# Reading an Antibody Interface Against a CesT Family Chaperone, Substitution by Substitution

The target is a CesT family type III secretion system chaperone from an unclassified *Shewanella*; residues are numbered sequentially along each chain.

Target: MITTWLAQLGIASLNSAEDVFNITVDQGPNILFEKELGDWLMAARIGPCPRDLSQGKWLVMLQINGPFSPMAPFHITVDTAGDILLWSRISESEISLELLNLRYQALLEYYTYLDNFLYKEESTEAQVTPRTMTGSFNFV

Starting antibody, VH and VL: VH: DVHLQESGPGLVKPSQSLSLTCYVTGYSITYGGLWTWIRQFPGNKLEWMGYINYEGDALYNPSLKNRISITRDTSKNQFFLKLNSVTAEDTASYYCAAGFLIAMVYVFYWGQGTTLTVSS VL: QIVLTQSPAIMSASPGEKVTLTCSASSTVYDILLYWYQQKPGSSPKLWIYSGSNLASGVPARFSGSGSGTSYSLTISSLEAEDGASYFCHQNNGNQLTFGGGTKLEIK

The structures here are computed, and so are the outcomes: each effect on binding is read from a modelled complex and the score of its interface, not from an experiment.

## 1. VH G33V + L101P + V105L

In CDR-H3, L101 lies against the target's I64, P70, M71 and Y110, and V105 against V128. In CDR-H1, G33 only grazes P70. What happens when the three become proline, leucine and valine respectively?

Result: The mutant is far inferior by the score, so the starting design remains the running best. No reliable placement emerges, leaving no new contacts to read. Proline offers less nonpolar surface than leucine, which may hurt at 101, but the three substitutions are not separated.

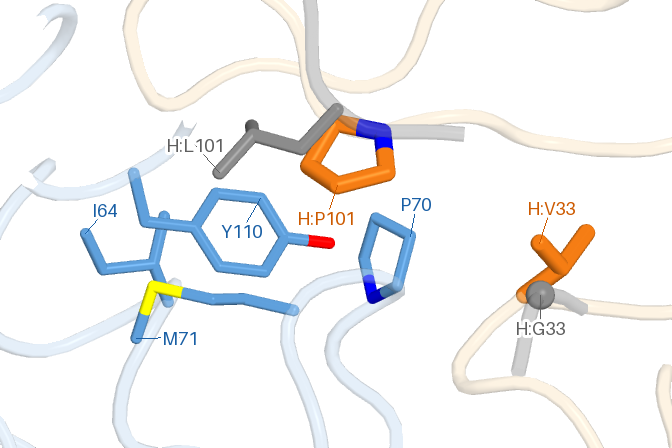
VH L101P and G33V with target residues I64, P70, M71 and Y110; the old side chains are gray, the new ones orange and the target blue. Throughout, dashed lines are the polar contacts of just the one model drawn; a bond that most other predictions lack is treated as absent in the text.

## 2. VH G32L + A58S

G32 in CDR-H1 skims the target's A72, and A58 in CDR-H2 skims F68. Can this surface accept a bulky leucine at 32 along with a small polar serine at 58?

Result: Binding is predicted to weaken greatly, and the running best is kept. The model again gives no dependable pose. Leucine's added bulk at a close-fitting glycine is a possible cause, though serine arrived with it.

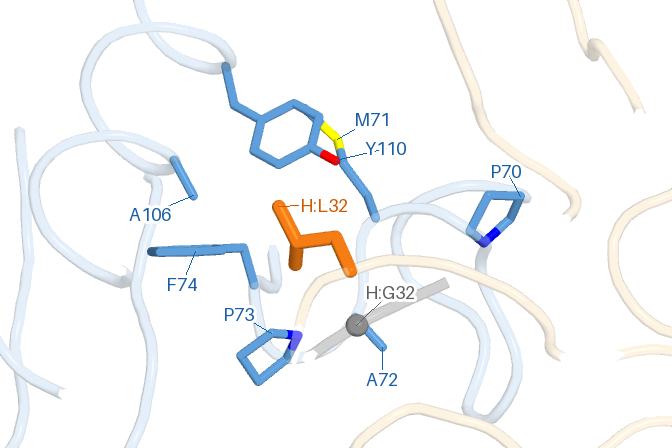
VH G32L near target residues A72, P73 and Y110.

## 3. VH G26P + VL G94L

G26, in CDR-H1, brushes the target's M133 and T134; G94, in CDR-L3, brushes Q63. Does it matter if both glycines gain side chains?

Result: Yes: the modelled interaction gets stronger, and this mutant becomes the running best. The local contacts don't explain why. P26 has no lasting contact with the target, and L94 still only brushes Q63.

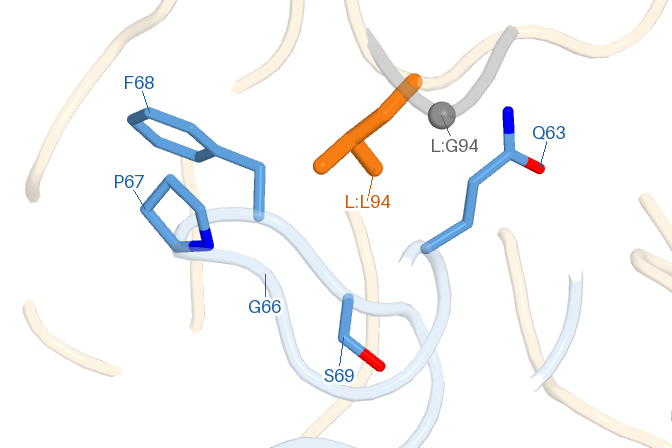
VL G94L near target residues Q63, P67 and F68.

## 4. VH A103G + M104L + VL N54K

M104 in CDR-H3 sits among I64, Y113, L114 and F117 of the target, while its neighbor A103 rests on Y113. N54 in CDR-L2 has no stable contact. Would leucine serve as well as methionine, with glycine beside it and lysine at VL 54?

Result: By the score this mutant is far inferior, and the running best is unchanged. Without a trustworthy pose, the contacts can't say why. Leucine is nonpolar too, so polarity at 104 is not the explanation; glycine's loss of A103's methyl group may contribute.

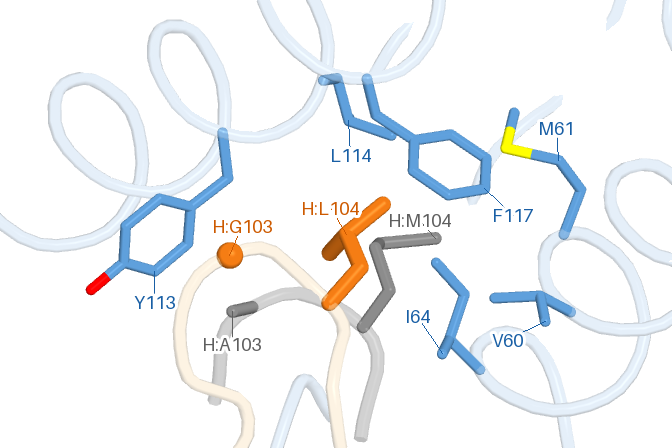
VH M104L and A103G near target residues I64, Y113, L114 and F117.

## 5. VH G99L + I102P

Both residues are in CDR-H3 and touch the target lightly, G99 at P70 and I102 at Y113. What do a larger side chain at 99 and a proline at 102 do?

Result: The pair is predicted to strengthen binding and is carried forward as the running best. L99 now lies against P70, while P102 still just grazes Y113. VH Y106 gains a hydrogen bond to Q63, and VL L94 settles on Q63 and P70; M104 lets go of I64. A plausible reason is the extra nonpolar surface that leucine offers P70.

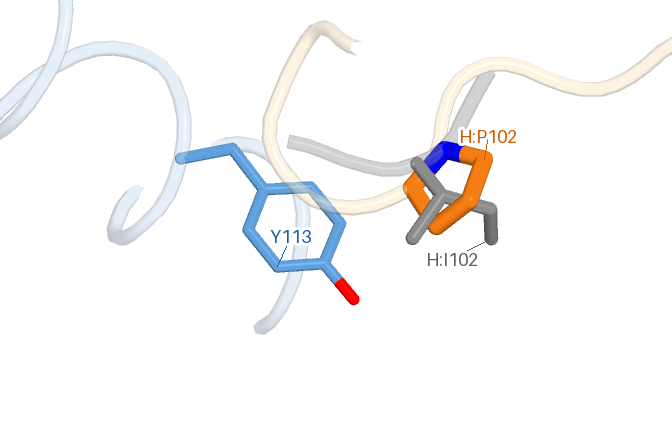
VH I102P near target residue Y113.

## 6. VH G32K + P102E

G32 grazes the target's A72 and P73, and P102 grazes Y113. Can charged side chains do more at these two edges?

Result: The score barely moves, so the running best stays. K32 skims A72, E109 and Y110, and E102 still skims Y113. Elsewhere, Y31 gains a hydrogen bond to the backbone of L102 and Y106 reaches I64, but VL L94 loses its backbone hydrogen bond to Q63 and its contact with P70. These gains and losses may roughly cancel.

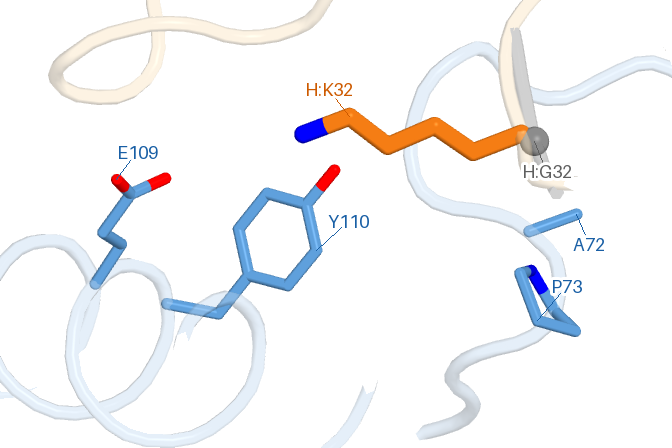
VH G32K near target residues A72, P73, E109 and Y110.

## 7. VH D57E + Y106E

D57 in CDR-H2 lies on the target's F68. Y106 in CDR-H3 covers V60 and P70 and hydrogen-bonds to Q63. Can glutamate stand in for both?

Result: The modelled interaction gets much weaker, and the running best holds. E57 keeps F68, but E106 has no stable contact. New backbone hydrogen bonds from Y31, G33 and L101 don't rescue the score. A negative charge probably suits nonpolar V60 and P70 poorly.

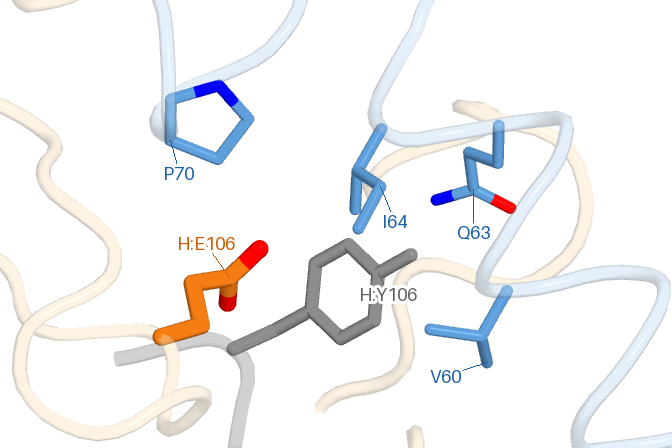
VH Y106E near target residues V60, Q63, I64 and P70.

## 8. VH L99D + VL L94Y

L99 rests on P70 of the target. VL L94 touches Q63 and P70, and its backbone hydrogen-bonds to Q63. How does the interface take an acid at one position and an aromatic ring at the other?

Result: Badly: binding is predicted to weaken by a large margin, and the running best remains. The whole pose shifts. D99 merely grazes P70, whereas Y94 moves onto L59 and keeps its backbone bond to Q63. Swapping a nonpolar side chain for a charged one beside proline is a likely cost, but the tyrosine can't be cleared.

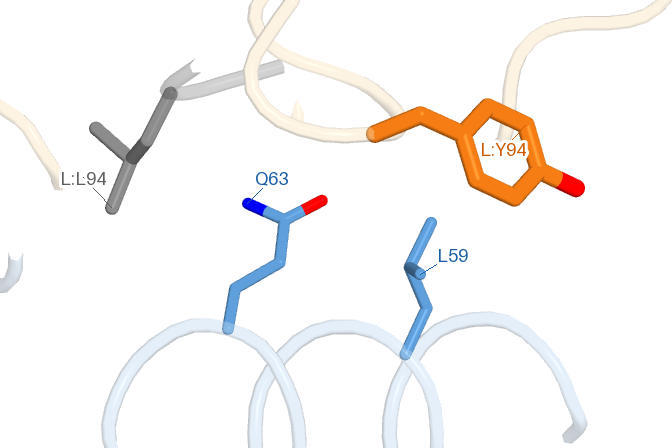
VL L94Y near target residues L59 and Q63.

## 9. VH Y106L + VL Y30D + L33I

Y106 touches the target's V60 and P70 and hydrogen-bonds to Q63. In CDR-L1, Y30 covers Q55 and L59 and hydrogen-bonds to Q55, while L33 grazes V60 and Q63. What if all three change at once?

Result: This mutant is far inferior by the score, and the running best is retained. No believable pose is returned. Two aromatic rings are gone, which may matter, but no single substitution can be blamed.

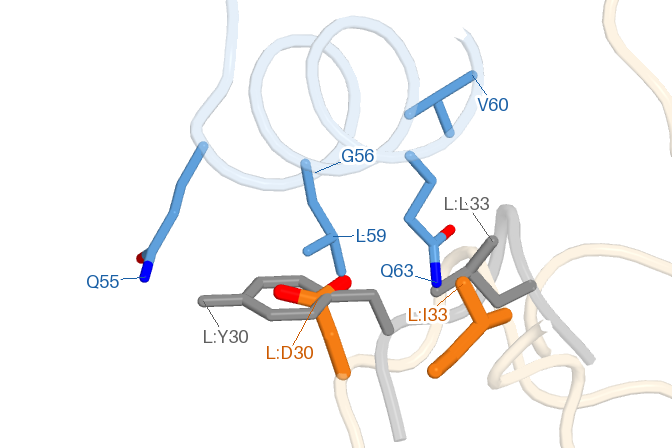
VL Y30D and L33I near target residues Q55, L59, V60 and Q63.

## 10. VL L33P + N92G

L33 grazes V60 and Q63 of the target, and N92 in CDR-L3 hydrogen-bonds to Q63 through its backbone. Does the light chain tolerate proline and glycine here?

Result: Not in this combination: the modelled interaction gets far weaker, and the running best stands. The placement can't be trusted. Glycine still has a backbone, so the missing asparagine side chain is not an obvious cause; a changed loop shape is possible.

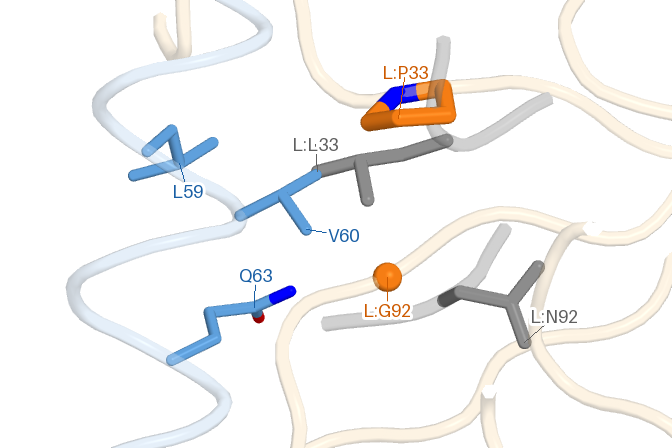
VL L33P and N92G near target residues L59, V60 and Q63.

## 11. VH N53E + M104D

N53 in CDR-H2 rests on F68 and hydrogen-bonds to the backbone of the target's P67. M104 sits against Y113, L114 and F117. Will acidic side chains do at both?

Result: Binding is predicted to weaken severely, so the running best does not change. There is no usable pose to inspect. Aspartate's charge likely fits poorly among M104's mostly nonpolar neighbors, though N53E may share the blame.

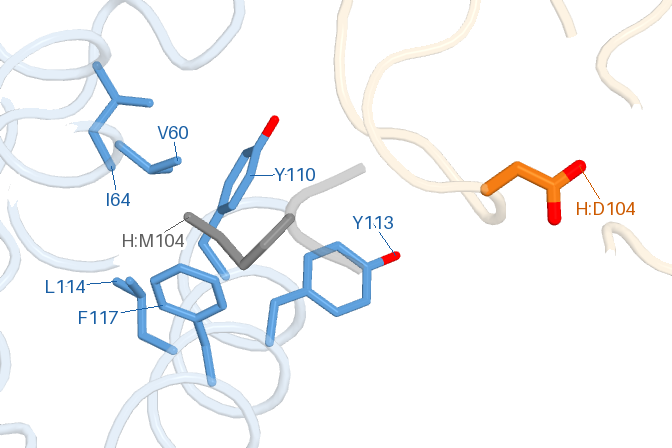
VH M104D near target residues Y113, L114 and F117.

## 12. VH L59V + VL Y30R

VH L59, in CDR-H2, lies on the target's F68. VL Y30 covers Q55 and L59 and hydrogen-bonds to Q55. Is a shorter aliphatic enough at one, and a positive charge at the other?

Result: The score drops sharply, and the running best is kept. The pose is again unreliable. Losing tyrosine's ring is one likely cost, but valine's smaller surface against F68 could be another.

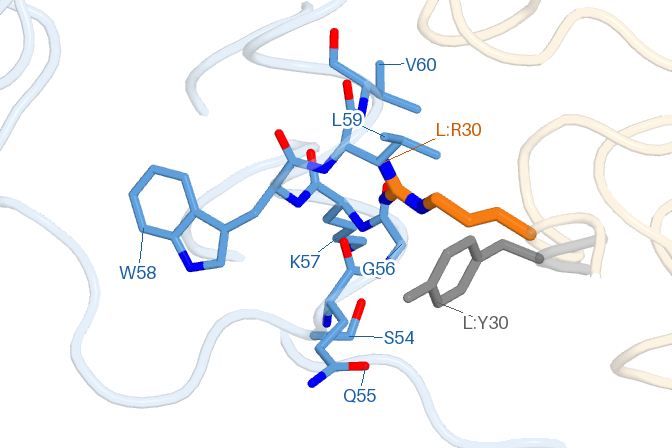
VL Y30R near target residues Q55, G56, K57 and L59.

## 13. VH G33A + D57R + Y106F

G33 grazes the target's P70 and A72, D57 lies on F68, and Y106 touches V60 and P70 while hydrogen-bonding to Q63. What follows from a methyl group at 33, a reversed charge at 57 and a lost hydroxyl at 106?

Result: The mutant is superior by the score and becomes the running best. The pose shifts: A33 forms a backbone-to-backbone hydrogen bond with P70, R57 stays on F68, and F106 rests on I64 and P70 without the Q63 bond. Y27 now meets M133, P102 meets V128 and M104 meets Y110, while VL L94 leaves Q63 and P70. Phenylalanine keeps an aromatic ring for nonpolar neighbors, which may help, but credit can't be divided.

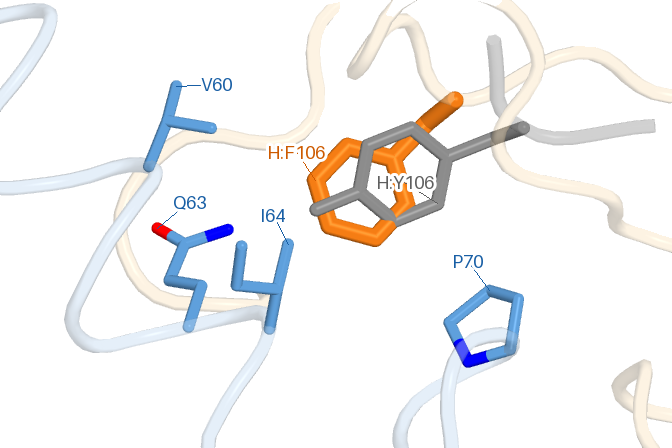
VH Y106F near target residues V60, Q63, I64 and P70.

## 14. VL N54K + N95G

N54 has no stable contact. N95 in CDR-L3 rests on the target's Q63 and hydrogen-bonds to it through both backbone and side chain. Can a lysine at 54 accompany a glycine at 95?

Result: The modelled interaction gets weaker, and the running best stays in place. K54 reaches E122, an oppositely charged partner, yet G95 only grazes Q63. Backbone bonds from N92 and L94 to Q63 vanish too. Glycine has no side chain to bond Q63, which probably contributes.

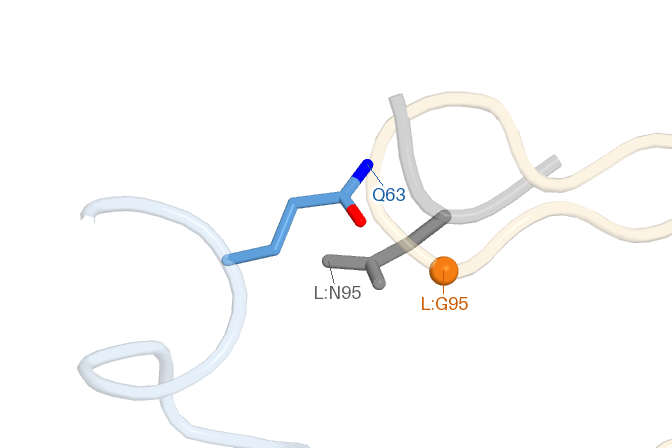
VL N95G near target residue Q63.

## 15. VH Y31H + R57Y + F100M

Y31 lies on the target's L99 and L102, R57 on F68, and F100 in CDR-H3 on P130. How much do these three side chains matter?

Result: Together, hardly at all: the score is about level, and the running best is not replaced. H31 keeps L102 but not L99, Y57 keeps F68, and M100 trades P130 for a light touch on P70. Tyrosine's ring may suit F68 well enough to offset losses elsewhere.

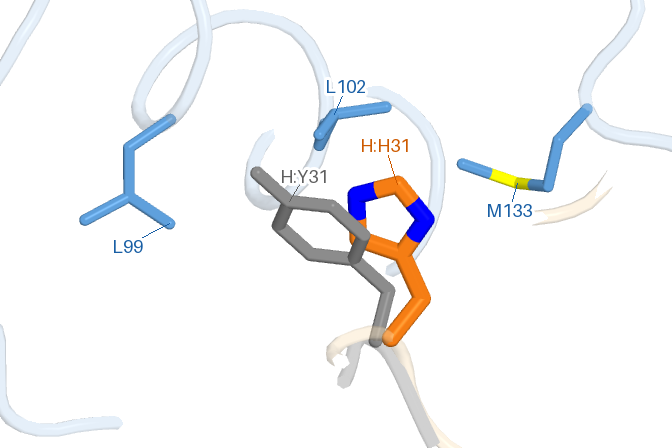
VH Y31H near target residues L99, L102 and M133.

## 16. VH F108L + VL N93L

F108 in CDR-H3 has no stable contact with the target, and N93 in CDR-L3 grazes L59 and Q63. Does leucine improve on either?

Result: No; binding is predicted to weaken, and the running best survives. L108 still finds no contact, and L93 grazes only Q63. Nearby, L94 leaves L59 and N95 loses its hydrogen bonds to Q63. Those losses fit the lower score, but their origin is unclear.

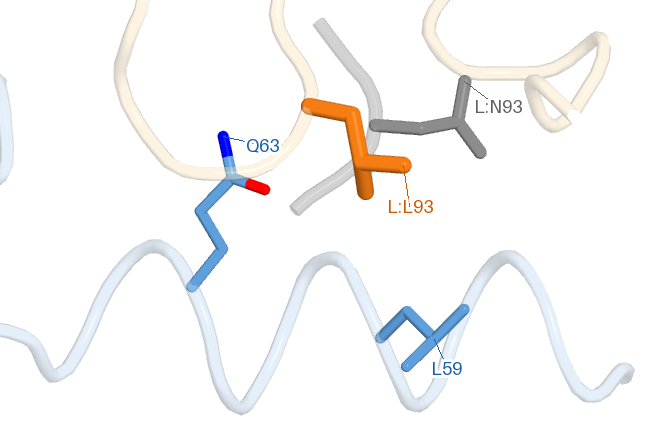
VL N93L near target residues L59 and Q63.

## 17. VH Y27I + M104R

Y27 in CDR-H1 lies on the target's M133, and M104 sits among Y110, Y113, L114 and F117. Can isoleucine and arginine take over?

Result: The mutant is far inferior by the score, and the running best is final. No credible pose is available. Arginine's charge is probably unwelcome among those largely nonpolar residues, though Y27I is not ruled out.

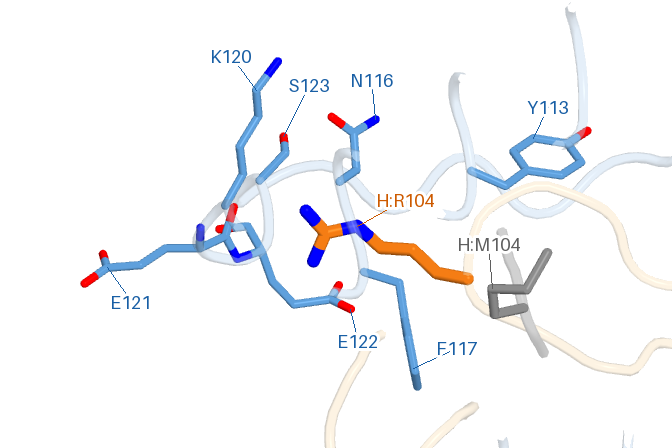
VH M104R near target residues Y113, F117, E121 and E122.

## What this target wants from a binder

The overall best is the trial 13 mutant, predicted to be far superior to the start. It carries VH G26P, G33A, D57R, G99L, I102P and Y106F, plus VL G94L.

Final design, VH and VL: VH: DVHLQESGPGLVKPSQSLSLTCYVTPYSITYGALWTWIRQFPGNKLEWMGYINYEGRALYNPSLKNRISITRDTSKNQFFLKLNSVTAEDTASYYCAALFLPAMVFVFYWGQGTTLTVSS VL: QIVLTQSPAIMSASPGEKVTLTCSASSTVYDILLYWYQQKPGSSPKLWIYSGSNLASGVPARFSGSGSGTSYSLTISSLEAEDGASYFCHQNNLNQLTFGGGTKLEIK

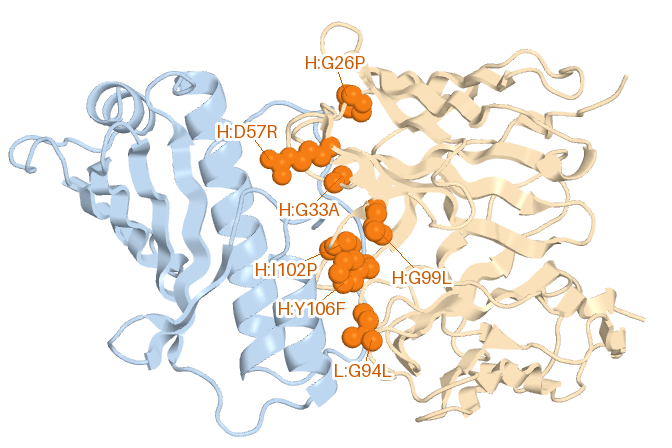
The whole final complex, with the target pale blue, the binder pale orange and the side chains that differ from the start as orange spheres.

The predictions favor a largely nonpolar heavy-chain surface. Around F68 and P70, they favor leucine at VH 99, 101 and 59, and an aromatic ring at 106: phenylalanine appears in the best design, while leucine and glutamate appear only in much weaker mutants. VH 57 is more forgiving, since aspartate, glutamate, arginine and tyrosine all keep F68.

Methionine at VH 104 is best left alone beside Y110, Y113, L114 and F117. Leucine, aspartate and arginine there all accompany large losses, though always with other substitutions.

On the light chain, the predictions favor tyrosine at 30 for Q55 and L59, leucine at 33, and a CDR-L3 that holds Q63, with asparagine at 95 and N92 and L94 bonding through their backbones. At VH 32, leucine is a risk, while lysine looks neutral.

Avoid charge against the nonpolar patches, and be wary of changing several contact residues at once. Most of these substitutions were tried in company, so each lesson is a lead to test singly, not a settled rule.